# Substitutions in a nanobody directed at EspC

An aspartate set among leucine and isoleucine side chains marked the helical site addressed here, on the excreted virulence factor EspC (Type VII ESX diderm) from Micromonospora. All structures and binding outcomes were computational predictions, and none was measured.

Target sequence: MPPPDGLTEDQLKVATDALRKDAKEWLRWSHTLYTASQTAAGLTLRGGEMCVLSEMIGLPDLYAAVKQQAAELALAGAATFLDVSDALILAARYYDESDQNARQRLTPR

Starting nanobody (VHH) sequence: QVQLVESGGGLVQAEGSLRLSCLVSGDIAYYRYIGWYRQAPGKQREFVARINYFGDTEYADSVRGRFTISKDNSKKTLYLQMGSLQPEDTAVYYCRLEYDEDYWGQGTQVTVSS

Residues were numbered sequentially along each chain, without an antibody numbering scheme. Each trial was built on and compared with the reference, meaning the best design up to that point.

## Trial 1: E98Y

The CDR3 substitution E98Y ranked about level with the starting design. The glutamate had made no stable contact with EspC, whereas the tyrosine hydrogen-bonded to target R93. Neighbouring binder Y99 also gained a hydrogen bond to target S85 and packing against target I89. These added contacts brought no evident benefit, and the starting design remained the reference.

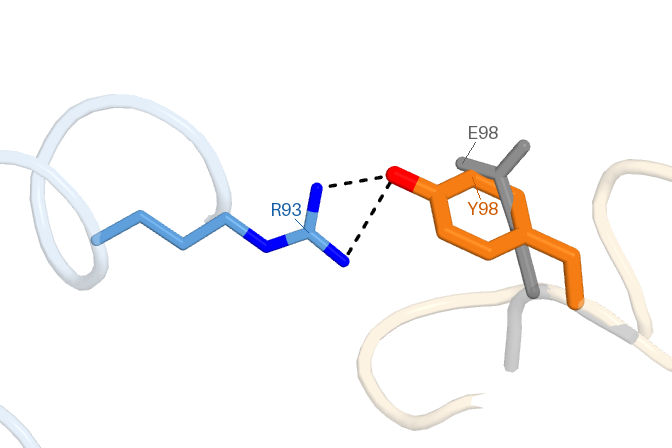
E98Y beside target R93, with the old side chain in gray, the new one in orange and the target residue in blue. In every panel, a dashed line is a polar contact in that particular model; a bond that most other predictions lack is treated as absent in the text.

## Trial 2: Y30T and D100L

Together, Y30T in CDR1 and D100L in CDR3 ranked better. Binder Y30 had lain against target L27, R28 and H31, while the smaller threonine only grazed L27 and H31. At binder position 100, a salt bridge to target K24 gave way to leucine packing against A23 and K24. Binder Y33 and N52 gained packing on target D86 and L82, respectively, although some contacts disappeared, including a hydrogen bond from the binder F54 backbone to target Y34.

An alanine and the aliphatic stem of a lysine can offer leucine a nonpolar surface, but neither substitution could be credited separately. Both were carried forward.

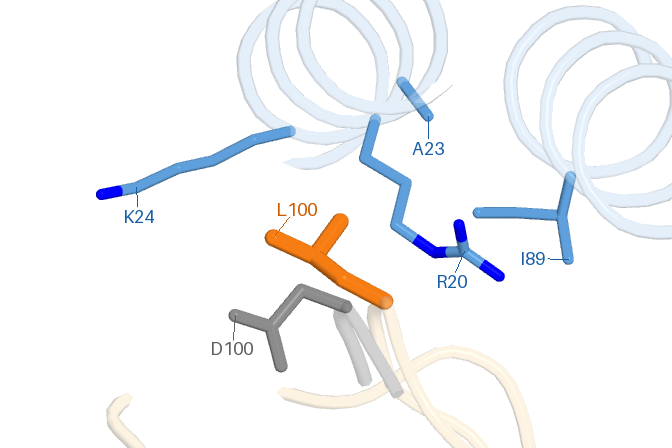
D100L with target R20, A23, K24 and I89.

## Trial 3: Y31E

With Y31E in CDR1, the design ranked far worse than the new reference. The tyrosine had only brushed target L27, yet the variant could not be placed reliably on EspC. So slight a contact did not explain the result; the ring may have supported the shape of the loop. The tyrosine was kept.

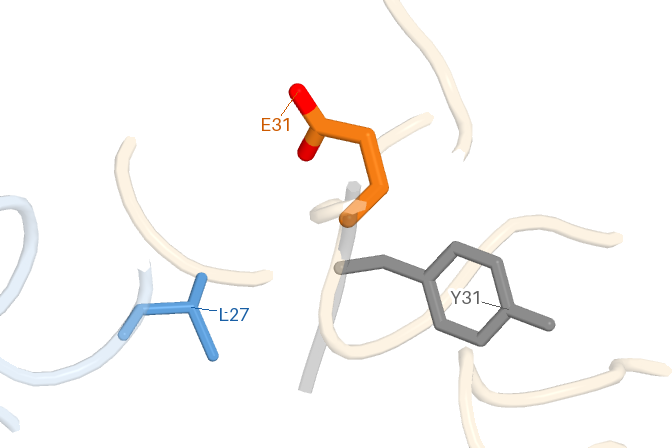
Y31E near target L27.

## Trial 4: R32N

R32N in CDR1 ranked far worse and was discarded. Binder R32 had packed against target L27, L82 and I89 while forming a salt bridge with D86, and the asparagine variant yielded no dependable binding geometry. Arginine carries a positive charge on a long, partly nonpolar chain, which plausibly suited an acid surrounded by hydrophobic residues. Asparagine offered neither the reach nor the charge.

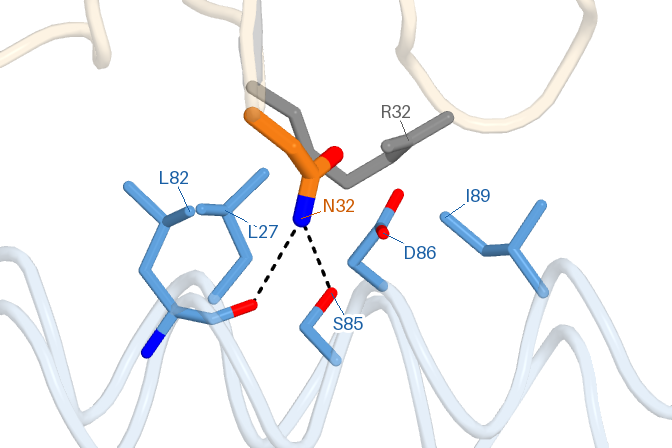
R32N among target L27, L82, S85, D86 and I89.

## Trial 5: Y53E

The CDR2 substitution Y53E ranked far worse. In the reference, the tyrosine had rested against target L27, S30, H31 and Y34, with hydrogen bonds to S30 and to the backbone of S30 and H31. With glutamate, the placement of the nanobody became uncertain. A charged, flexible side chain probably could not replace a broad ring that combined packing with hydrogen bonding, and the reference stood.

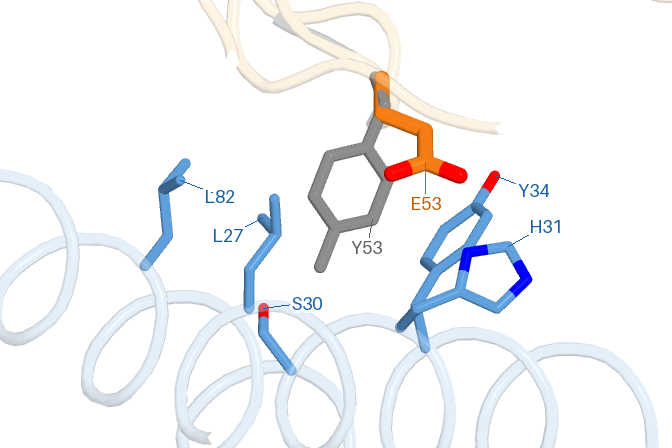
Y53E, overlaid on the earlier design's pose, with target L27, S30, H31, Y34 and L82.

## Trial 6: R32L and L100E

Pairing R32L in CDR1 with L100E in CDR3 gave a design that ranked far worse. No trustworthy arrangement of the complex emerged. Leucine at binder position 32 kept nonpolar character but could not form the salt bridge to target D86, while glutamate replaced the leucine that had packed against target A23 and K24. Either change could have contributed, and neither was retained.

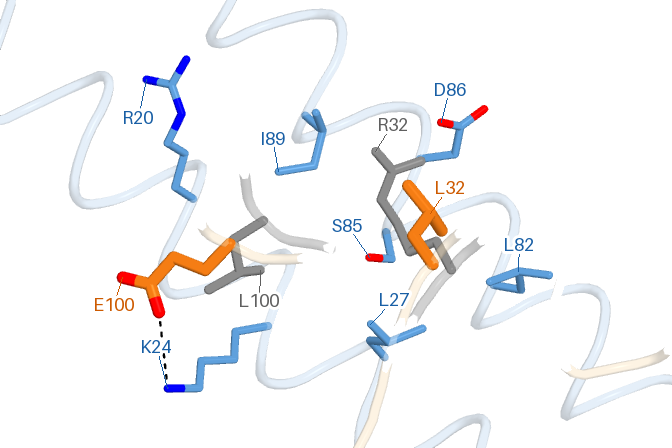
R32L and L100E with target R20, K24, L27, L82, S85, D86 and I89.

## Trial 7: A29S

A29S in CDR1 ranked better and joined the reference. Neither alanine nor serine made a persistent contact with the target, so the interface offered no direct explanation. The added hydroxyl may have influenced the conformation or solvation of the loop.

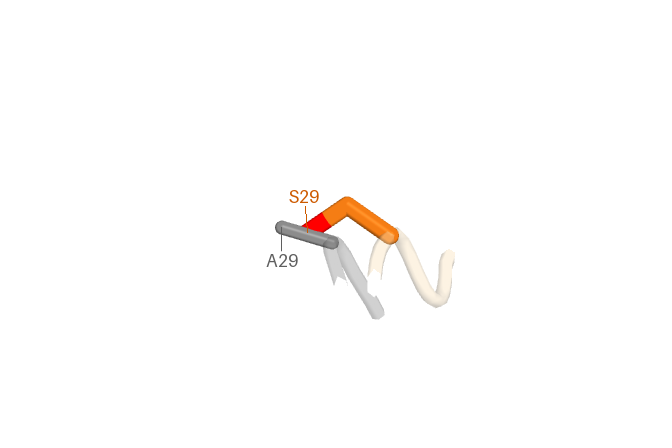
A29S, with no target residue near enough to be drawn.

## Trial 8: L100Y and D102I

The CDR3 pair L100Y and D102I ranked far worse. In this reference, binder L100 had contacted target A23, K24 and I89, of which tyrosine kept only K24. Binder D102 had formed a salt bridge with target R93, whereas isoleucine found no lasting partner. A new hydrogen bond from binder R32 to target S85 evidently did not compensate. The lost charge pair, a poorer fit of the bulky ring, or both could have been responsible, and the pair was dropped.

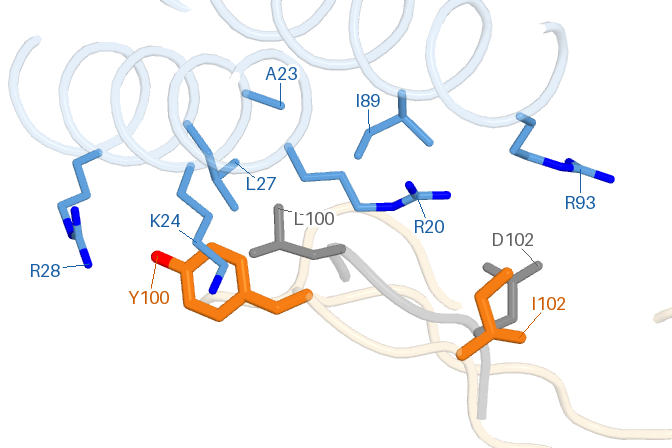
L100Y and D102I with target R20, A23, K24, L27, R28, I89 and R93.

## Trial 9: F54W

The design carrying F54W in CDR2 ranked far worse. Phenylalanine had occupied a patch formed by target Y34, L75, A78 and A79, but the tryptophan variant had no well-defined position on EspC. The larger, rigid indole may have been too bulky for this surface. The reference was unchanged.

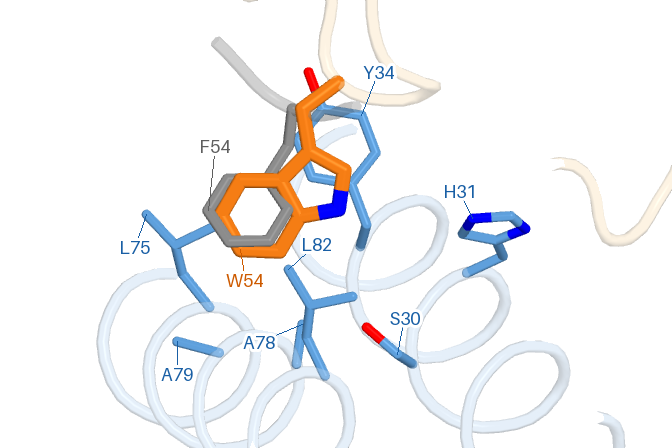
F54W with target S30, H31, Y34, L75, A78, A79 and L82.

## Trial 10: Y53M and D102K

Introduced together, Y53M in CDR2 and D102K in CDR3 ranked far worse. The complex could not be modelled with confidence. Methionine lacked the ring and hydroxyl of a tyrosine that had engaged target S30, H31 and Y34, and lysine put a positive charge where aspartate had paired with target R93. Both were plausible liabilities, although their effects were not separated, and both were set aside.

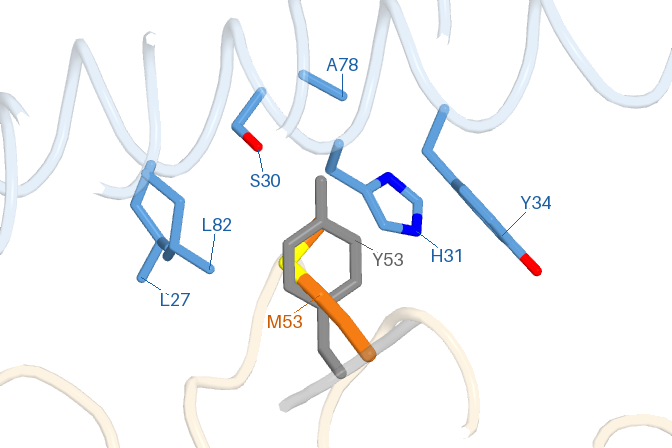
Y53M with target L27, S30, H31, Y34, A78 and L82.

## Trial 11: Y31L

Y31L in CDR1 ranked far worse and was not kept. The tyrosine had made only glancing contact with target L27 and H31. The leucine formed a backbone hydrogen bond to target H31, but the nanobody shifted on the site. Binder S29 and T30 reached target R28 and K24, respectively, while binder R32 lost its packing on target I89 and binder Y33 its packing on target L82. Taken with Y31E, this suggested that the tyrosine helped position its CDR1 neighbours in a way that hydrophobicity alone could not.

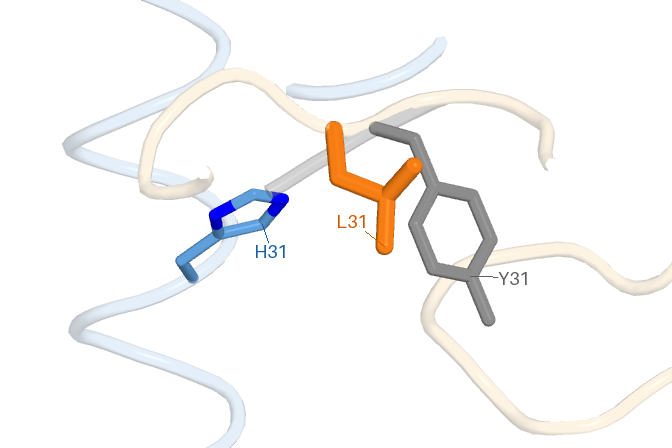
Y31L beside target H31.

## Trial 12: F54M

With F54M in CDR2, the design ranked better and became the reference. Methionine preserved the packing against target Y34, A78 and A79, though not the contact with L75. The improvement therefore did not follow from added contacts. Given the tryptophan result, a slender, flexible hydrophobic chain may have fitted this patch more easily than a rigid ring.

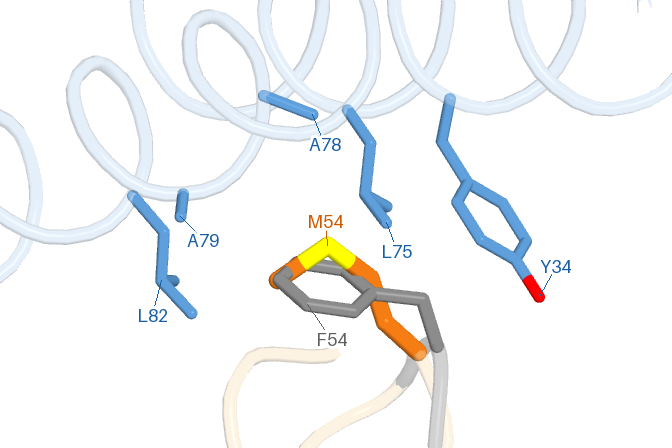
F54M with target Y34, L75, A78, A79 and L82.

## Trial 13: Y53F and L100D

The combination of Y53F in CDR2 and L100D in CDR3 ranked worse. Phenylalanine still packed against target S30, H31 and Y34 and added L27 and L82, but the hydrogen bonds to S30 and H31 were gone. Aspartate restored the original salt bridge to target K24 while giving up the contact with A23. The missing hydroxyl, the reduced nonpolar packing at binder position 100, or both may have outweighed the gains. Neither substitution was adopted.

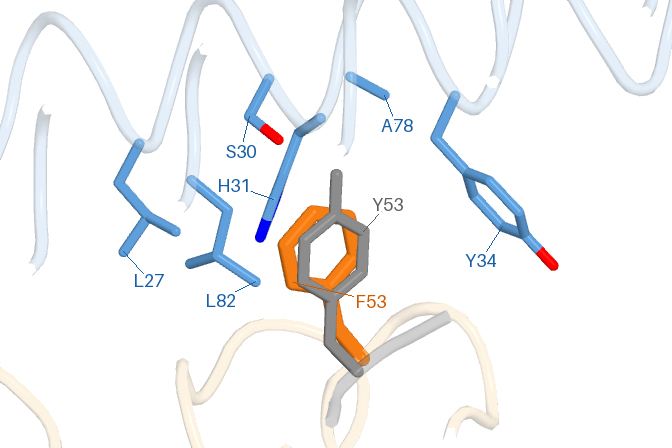
Y53F with target L27, S30, H31, Y34, A78 and L82.

## Trial 14: R32G

R32G in CDR1 ranked worse, so the arginine stayed. Glycine only skimmed target L27 and L82, and both the salt bridge to D86 and the packing on I89 were lost. Binder Y33 also let go of target D86. Binder R50 formed a replacement salt bridge with that aspartate, perhaps softening the penalty, although binder E98 now brought a like charge close to it.

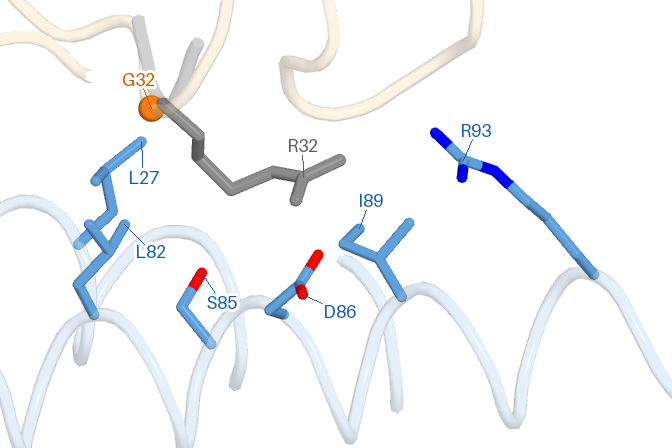
R32G with target L27, L82, S85, D86, I89 and R93.

## Trial 15: R32D

The charge reversal R32D ranked far worse and was rejected. Of the arginine's contacts, aspartate retained only a faint touch on target L27. The nanobody moved, with binder Y37 gaining a hydrogen bond to target R93, binder Y53 losing its bond to the target H31 backbone, and binder M54 leaving target A78. Repulsion from target D86 probably added to the cost of removing the arginine.

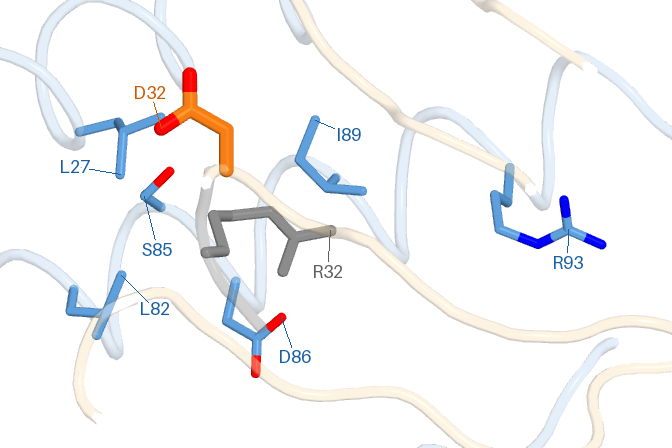
R32D with target L27, L82, S85, D86, I89 and R93.

## Trial 16: Y33F and Y99T

A design with Y33F in CDR1 and Y99T in CDR3 ranked worse. Binder Y33 had packed against target L82 and D86 and hydrogen-bonded to D86, whereas phenylalanine scarcely reached either. Binder Y99 had rested on target L27, while the shorter threonine made only marginal contact with I89. The loss of an anchoring hydroxyl or of aromatic packing could each have accounted for the decline, and both tyrosines were retained.

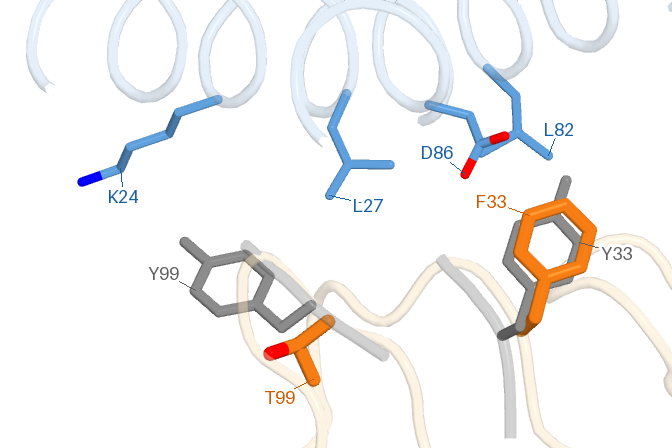
Y33F and Y99T with target K24, L27, L82 and D86.

## The design with A29S, Y30T, F54M and D100L

The best design overall was the reference established in trial 12. It ranked far better than the starting nanobody, and its interface was predicted with moderate confidence.

Final sequence: QVQLVESGGGLVQAEGSLRLSCLVSGDISTYRYIGWYRQAPGKQREFVARINYMGDTEYADSVRGRFTISKDNSKKTLYLQMGSLQPEDTAVYYCRLEYLEDYWGQGTQVTVSS

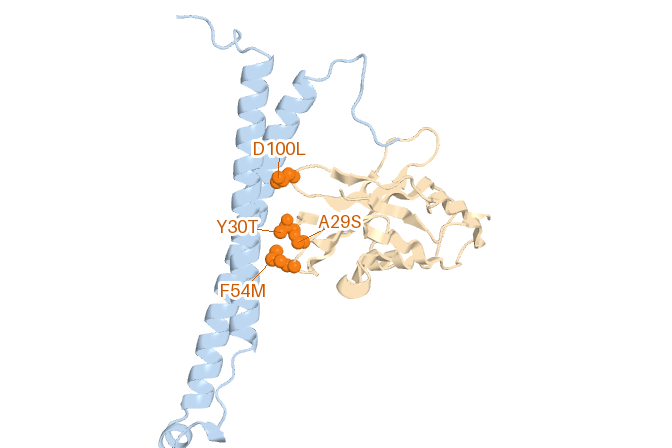
The whole final complex, with the target in pale blue, the binder in pale orange and the side chains that differed from the start as orange spheres.

The predictions favored an interface built around binder R32 and Y53. Position 32 called for a long, positive side chain that could cross target L27, L82 and I89 and pair with D86, with binder Y33 hydrogen-bonding to the same acid. Position 53 was best served by tyrosine, which combined packing along target S30, H31 and Y34 with hydrogen bonds. At binder position 54, flexible methionine was preferred against target Y34, A78 and A79, and CDR1 did best with S29 and Y31 despite their having little or no target contact.

Support for binder T30, Y33 and Y99, for leucine at position 100 against target A23 and K24, and for aspartate at position 102 opposite target R93 came only from paired substitutions. The predictions argued most directly against short or acidic residues at binder position 32, glutamate at 53, tryptophan at 54, and treating Y31 as dispensable because it made so little contact.